# Design review: a minibinder against superoxide reductase

A loop leucine, set among histidines and acidic side chains, was the most distinctive residue of the site. The target was superoxide reductase from Eubacteriales, and the binder was a helical minibinder of 63 residues. All structures and binding outcomes here came from prediction, and none was measured.

Target sequence: MSKHEPIFYACDNCHIIIEEINGTKEGFSCCGIQMEKLTPNTSEGAHEKHMPVVEQNGNTITVKVGSIFHPMSEEHSIEWIYLQTEKGGQRIHLDPDEEPVATFVVCDGDRALAAYAYCNLHGFWKVDI

Starting binder: QRMSLAAVRAMARRILPALTPSDNDPDIHDIIRRGIEDPGPISPLEDRALRLADRRLQREAAQ

Each variant was built on the current lead and ranked against it, beginning with the starting design, which had no reliable pose on the target. Residues belong to the binder unless marked as the target's.

## 1. p.Val8Ile

This mutation enlarged Val8 in helix 1, which had no assignable contacts. It left the design an about equally good binder by prediction and was not kept. The pose remained uncertain, so contacts offered no explanation.

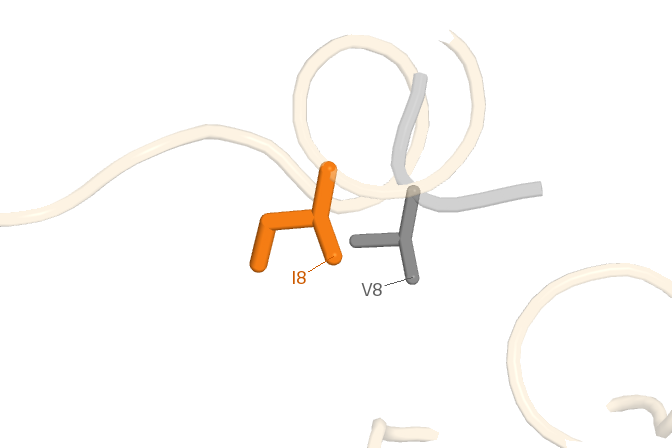
The p.Val8Ile site, with the old side chain gray and the new one orange; target residues, blue in close-ups, were too distant to draw. In every panel, a dashed line is a polar contact in that particular model; only those that persist from model to model count as bonds in the text.

## 2. p.Ala10Arg

Ala10, also in helix 1 and without known partners, became a long, positively charged arginine. Predicted binding showed essentially no change from the current lead, which stood. The added charge did not settle the binder into a pose.

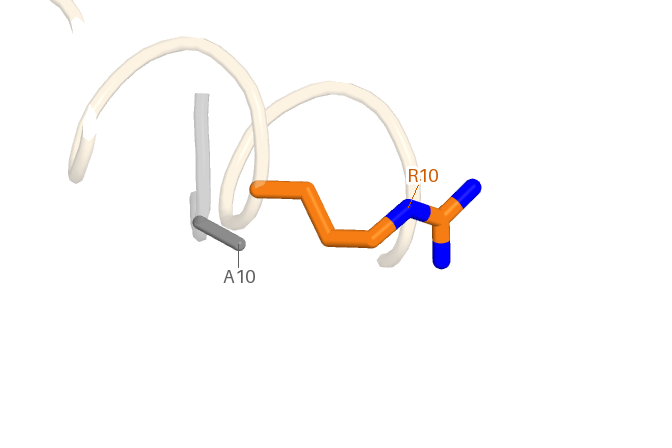
The p.Ala10Arg site, with no target residue near enough to draw.

## 3. p.Leu52Tyr

Tyrosine replaced Leu52 in helix 3, whose contacts were likewise undefined. In this variant, modelled binding was weaker than in the current lead, and the mutation was dropped. Neither design could be placed reliably, leaving the cause open.

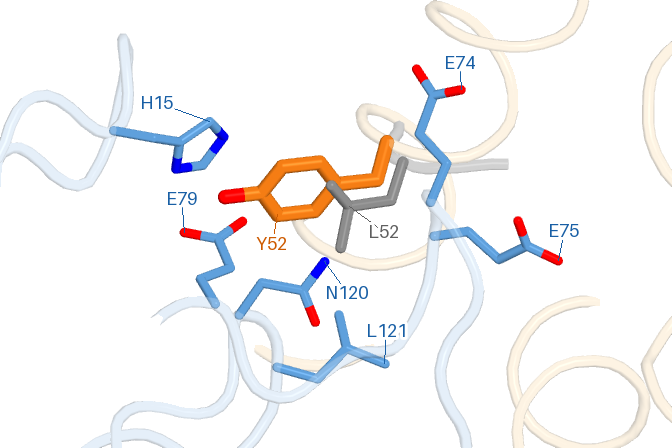
The p.Leu52Tyr site with target His15, Glu74, Glu75, Glu79, Asn120 and Leu121.

## 4. p.Asn24Glu and p.Arg34Gln

Neither loop residue Asn24 nor Arg34 in helix 2 had established contacts, and both mutations made the binder more negative. Under the pair, predicted binding was better, and the variant became the current lead.

A credible pose appeared, in which Glu24 grazed target Pro71 and Gln34 had no lasting partner. Such slight contact did not explain the gain, and neither mutation could be credited alone.

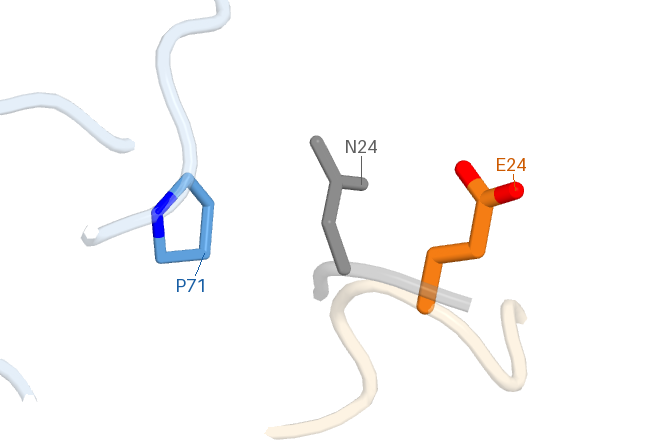
The p.Asn24Glu site with target Pro71.

## 5. p.Ile28Val and p.Ala49Phe

Ile28 in helix 2 had rested against target Glu75, while Ala49 in helix 3 had just reached target Leu121. The computed binding call for the pair was a large loss, and the current lead stayed.

The variant had no dependable pose. Valine may have given up useful packing, or phenylalanine may have crowded a space suited to a methyl group.

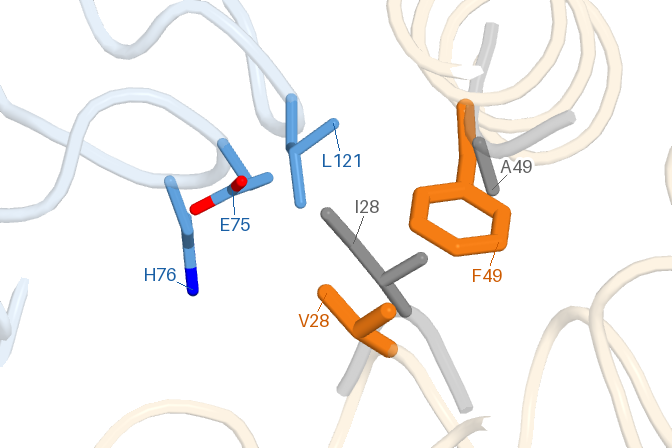
The p.Ile28Val and p.Ala49Phe sites with target Glu75, His76 and Leu121.

## 6. p.Gln1His and p.Leu45Asp

The backbone of N-terminal Gln1 had hydrogen-bonded to target Asn13, and Leu45 in helix 3 had lain against target Leu121. The effect of the mutations on predicted binding was strongly negative, and both were discarded.

No new contacts could be assigned. A short carboxylate would plausibly cover leucine poorly and be repelled by this acidic site, although the histidine might also have contributed.

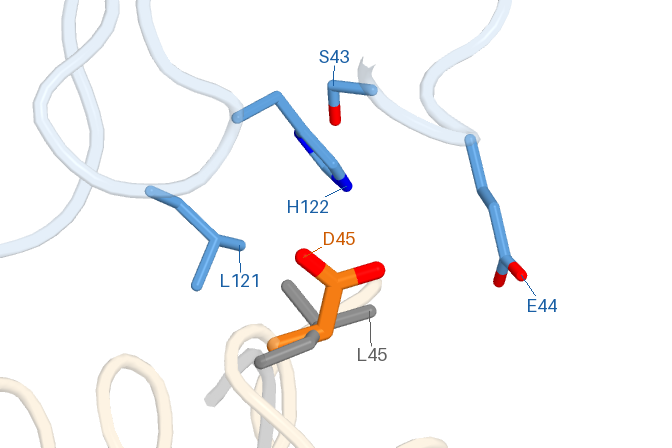
The p.Leu45Asp site, laid onto the earlier design's pose, with target Ser43, Glu44, Leu121 and His122.

## 7. p.Leu45Val and p.Arg48Lys

Both mutations fell in helix 3, where Leu45 had touched target Leu121 and Arg48 had spanned target His15 and Leu121. They left the design a weaker predicted binder and were not carried forward.

The pose became uncertain. Each replacement preserved chemical class but shortened the side chain, suggesting that reach or shape mattered at one or both positions.

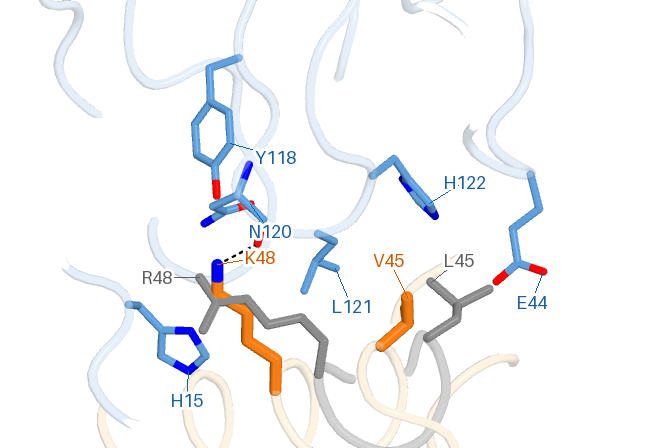
The p.Arg48Lys and p.Leu45Val sites with target His15, Glu44, Tyr118, Asn120, Leu121 and His122.

## 8. p.Gln1Val and p.Asp27His

Gln1 had made its backbone hydrogen bond to target Asn13, and Asp27 in helix 2 had sat against target His76 and His122. In predicted binding, this entry was a large regression from the current lead and was set aside.

The binder could no longer be placed with confidence. Another imidazole ring may have fitted badly beside the target's histidines, but its effect was not separated from that of Val1.

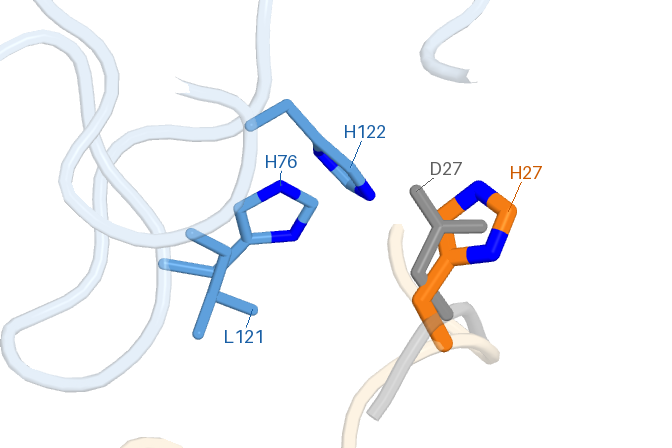
The p.Asp27His site with target His76, Leu121 and His122.

## 9. p.Ile31Met and p.Leu45Val

Ile31 in helix 2 and Leu45 in helix 3 had both pressed on target Leu121. In this variant, the modelled association was weaker than in the current lead, which was retained.

No clear pose emerged. Both replacements were hydrophobic, so the fit around the target's leucine probably depended on shape as well.

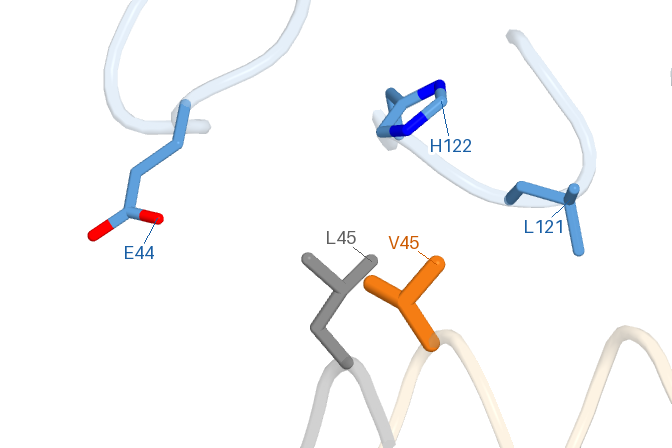
The p.Leu45Val site with target Glu44, Leu121 and His122.

## 10. p.Leu45Val and p.Arg56Ala

Leu45 had contacted target Leu121, while Arg56, farther along helix 3, had lain against target Glu75 and formed a salt bridge with it. Under these mutations, predicted binding was far worse, and neither was kept.

The interface was unresolved. Every variant containing Val45 had lost ground, but this one fell further, consistent with an added cost for removing the salt bridge.

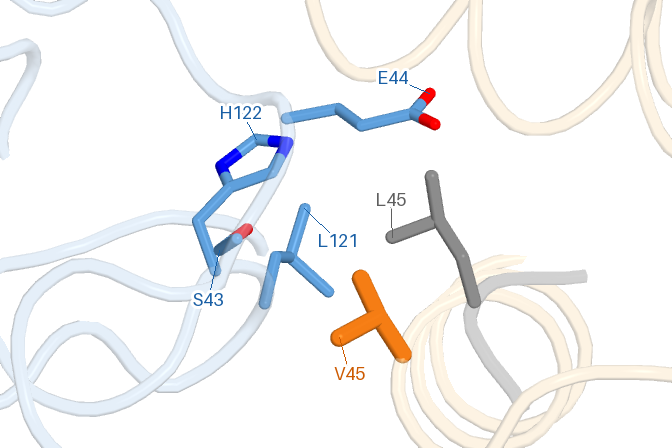
The p.Leu45Val site with target Ser43, Glu44, Leu121 and His122.

## 11. p.Asp47His and p.Leu52Gln

In helix 3, Asp47 had brushed target Asp12, and Leu52 had nestled against target Asn120 and Leu121. The computed binding call was a loss, so the current lead stood.

The variant lacked a trustworthy pose. Polar glutamine may have been a poor substitute for leucine's nonpolar surface, though His47 could have shared responsibility.

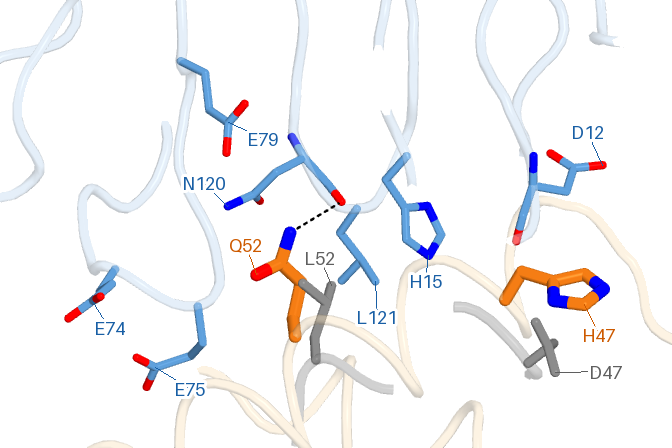
The p.Leu52Gln and p.Asp47His sites with target Asp12, His15, Glu74, Glu75, Glu79, Asn120 and Leu121.

## 12. p.Leu52Tyr

Tyrosine again replaced Leu52, now in a background where the leucine met target Asn120 and Leu121. The effect on modelled binding was strongly negative, and the mutation was rejected.

The defined pose disappeared. Tyrosine alone had now hurt in both backgrounds, suggesting that its ring was too bulky or its hydroxyl too polar here.

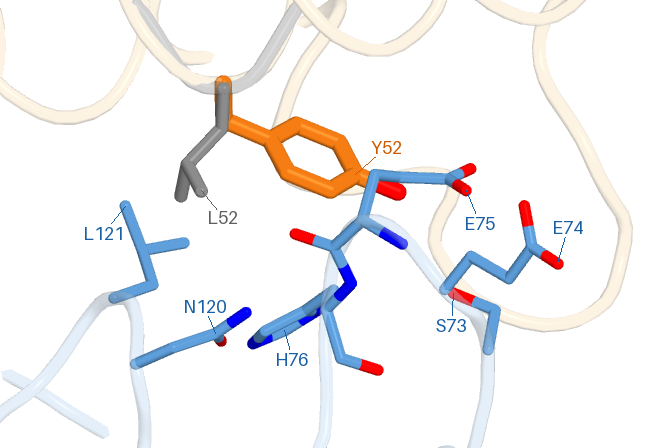
The p.Leu52Tyr site, laid onto the earlier design's pose, with target Ser73, Glu74, Glu75, His76, Asn120 and Leu121.

## 13. p.Pro41Ser

Pro41, in the loop before helix 3, had made no persistent contact with the target. Its mutation to serine left the design a far stronger predicted binder, and this variant became the current lead.

Ser41 had no steady partner either, but the pose shifted. Ile28 gained packing against target His76, as did Pro44 against target Asp12, while Asp23 approached the like charge of target Glu75. Arg48 lost contact with target Leu121, and Leu52 with target Asn120 and Leu121. Releasing proline's backbone constraint may have let the helices seat better.

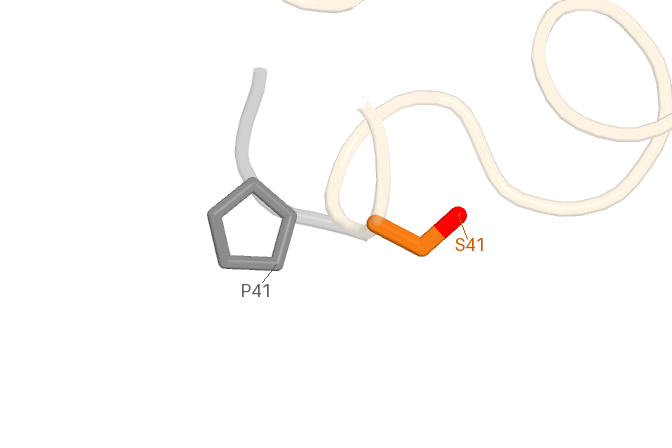
The p.Pro41Ser site, with the old binder laid onto the new pose and no target residue near enough to draw.

## 14. p.Arg48Ala

Before its truncation to alanine, Arg48 had lain along target His15 and Asn120, hydrogen-bonding to the latter's backbone. This entry was a steep regression from the current lead in predicted binding and was dropped.

No reliable pose survived. Arginine's length and guanidinium group probably anchored helix 3, a reading also compatible with the loss in the lysine-containing variant.

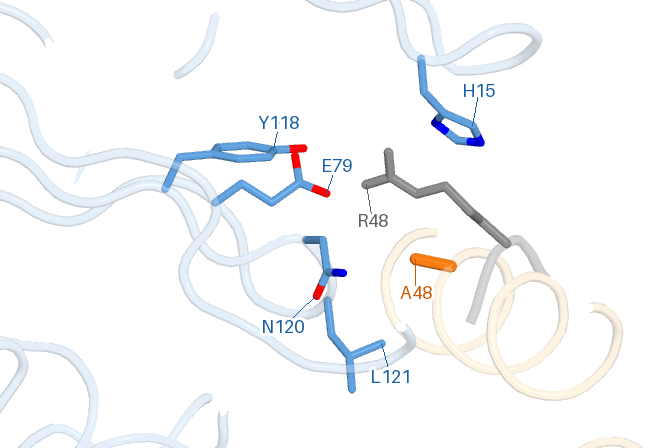
The p.Arg48Ala site, laid onto the earlier design's pose, with target His15, Glu79, Tyr118, Asn120 and Leu121.

## 15. p.Asp27Ala

This mutation removed the carboxylate of Asp27, which had contacted target His76 and His122. In the variant, predicted binding was about as strong as in the current lead, so Asp27 stayed.

Ala27 only skimmed target His76, Leu121 and His122. The charge therefore seemed dispensable, and any harm from the earlier histidine more likely reflected its bulk.

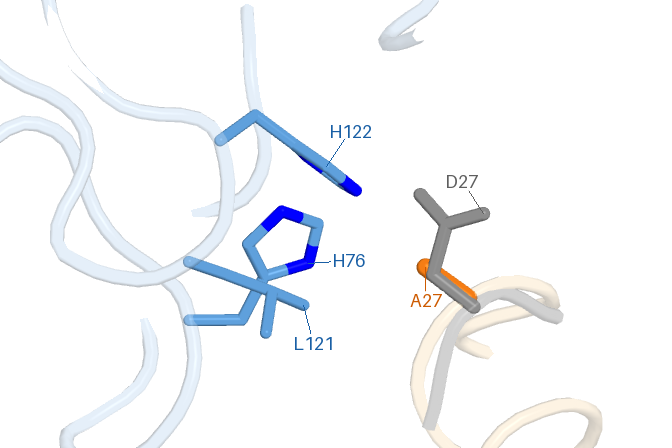
The p.Asp27Ala site with target His76, Leu121 and His122.

## 16. p.Gln34Arg and p.Leu45Arg

Gln34, without a stable target partner, reverted to arginine, and Leu45, resting on target Leu121, also became arginine. Under the pair, modelled binding was better, and the variant became the current lead.

Arg34 made no lasting contact. Arg45 preserved the packing against target Leu121 and added a salt bridge to target Glu36. Arg48 exchanged its hydrogen bond to the backbone of target Asn120 for a salt bridge with target Glu79. Ala49 settled against target Glu75 and Leu121, while Glu46 lost contact with that leucine.

Arg45 plausibly combined a leucine-like hydrocarbon stem with a charge suited to the site, but its contribution was not isolated from that of Arg34.

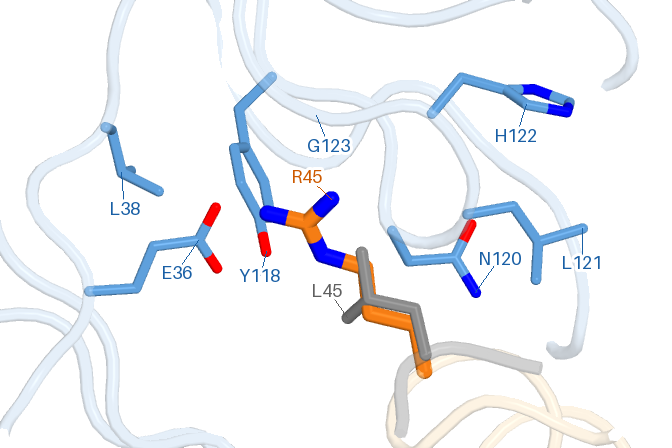
The p.Leu45Arg site with target Glu36, Leu38, Tyr118, Asn120, Leu121, His122 and Gly123.

## 17. p.Pro44Tyr and p.Arg45Leu

Early in helix 3, Pro44 had touched target Asp12, and Arg45 had engaged target Glu36 and Leu121. The computed binding call for mutating both was a large loss, and the current lead held.

The pose was no longer dependable. Leucine could not form the salt bridge, but earlier leads had held a pose with Leu45, so the bulky Tyr44 may also have contributed.

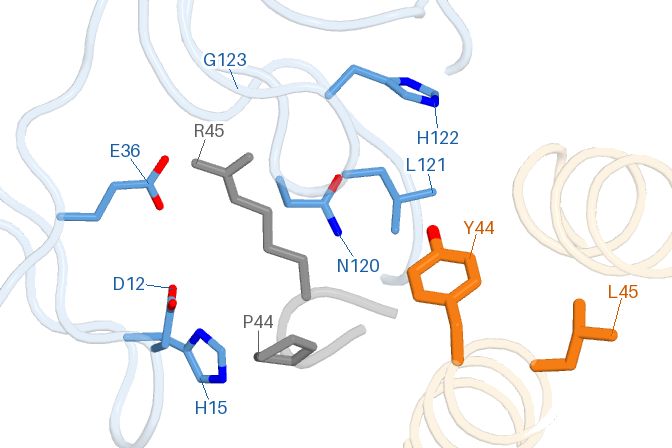
The p.Arg45Leu and p.Pro44Tyr sites, laid onto the earlier design's pose, with target Asp12, His15, Glu36, Asn120, Leu121, His122 and Gly123.

## The best design and what the predictions favored

Variant 16 ranked highest, far above the start in predicted binding and with a confidently modelled interface. It carried p.Asn24Glu, p.Pro41Ser and p.Leu45Arg.

Final binder: QRMSLAAVRAMARRILPALTPSDEDPDIHDIIRRGIEDPGSISPREDRALRLADRRLQREAAQ

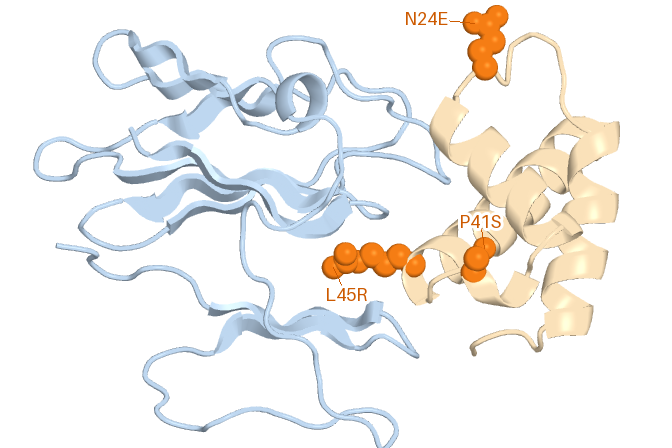
The whole final complex, with the target pale blue, the binder pale orange and side chains differing from the start as orange spheres.

The predictions favored long, positive side chains along helix 3, facing the target's glutamates. Arg45, Arg48, Arg56 and Arg59 formed salt bridges with target Glu36, Glu79, Glu75 and Glu74, respectively. Arg48 had the most direct support, whereas Arg59 was never varied.

Aliphatic residues supplied much of the packing. Ile31 and Ala49 joined Arg45 around target Leu121, while Ile28, Ala49, Leu52 and Ala53 lined target Glu75, and Pro44 met target Asp12. Asp25 hydrogen-bonded to target His76, and nearby position 27 accepted either aspartate or alanine. Off the interface, serine was strongly preferred to proline at position 41.

The predictions argued most clearly against tyrosine at 52 and alanine at 48. With less certainty, because the mutations came in pairs, they also disfavored valine or aspartate at 45, glutamine at 52, removal of Arg56, and aromatic rings at 27, 44 or 49.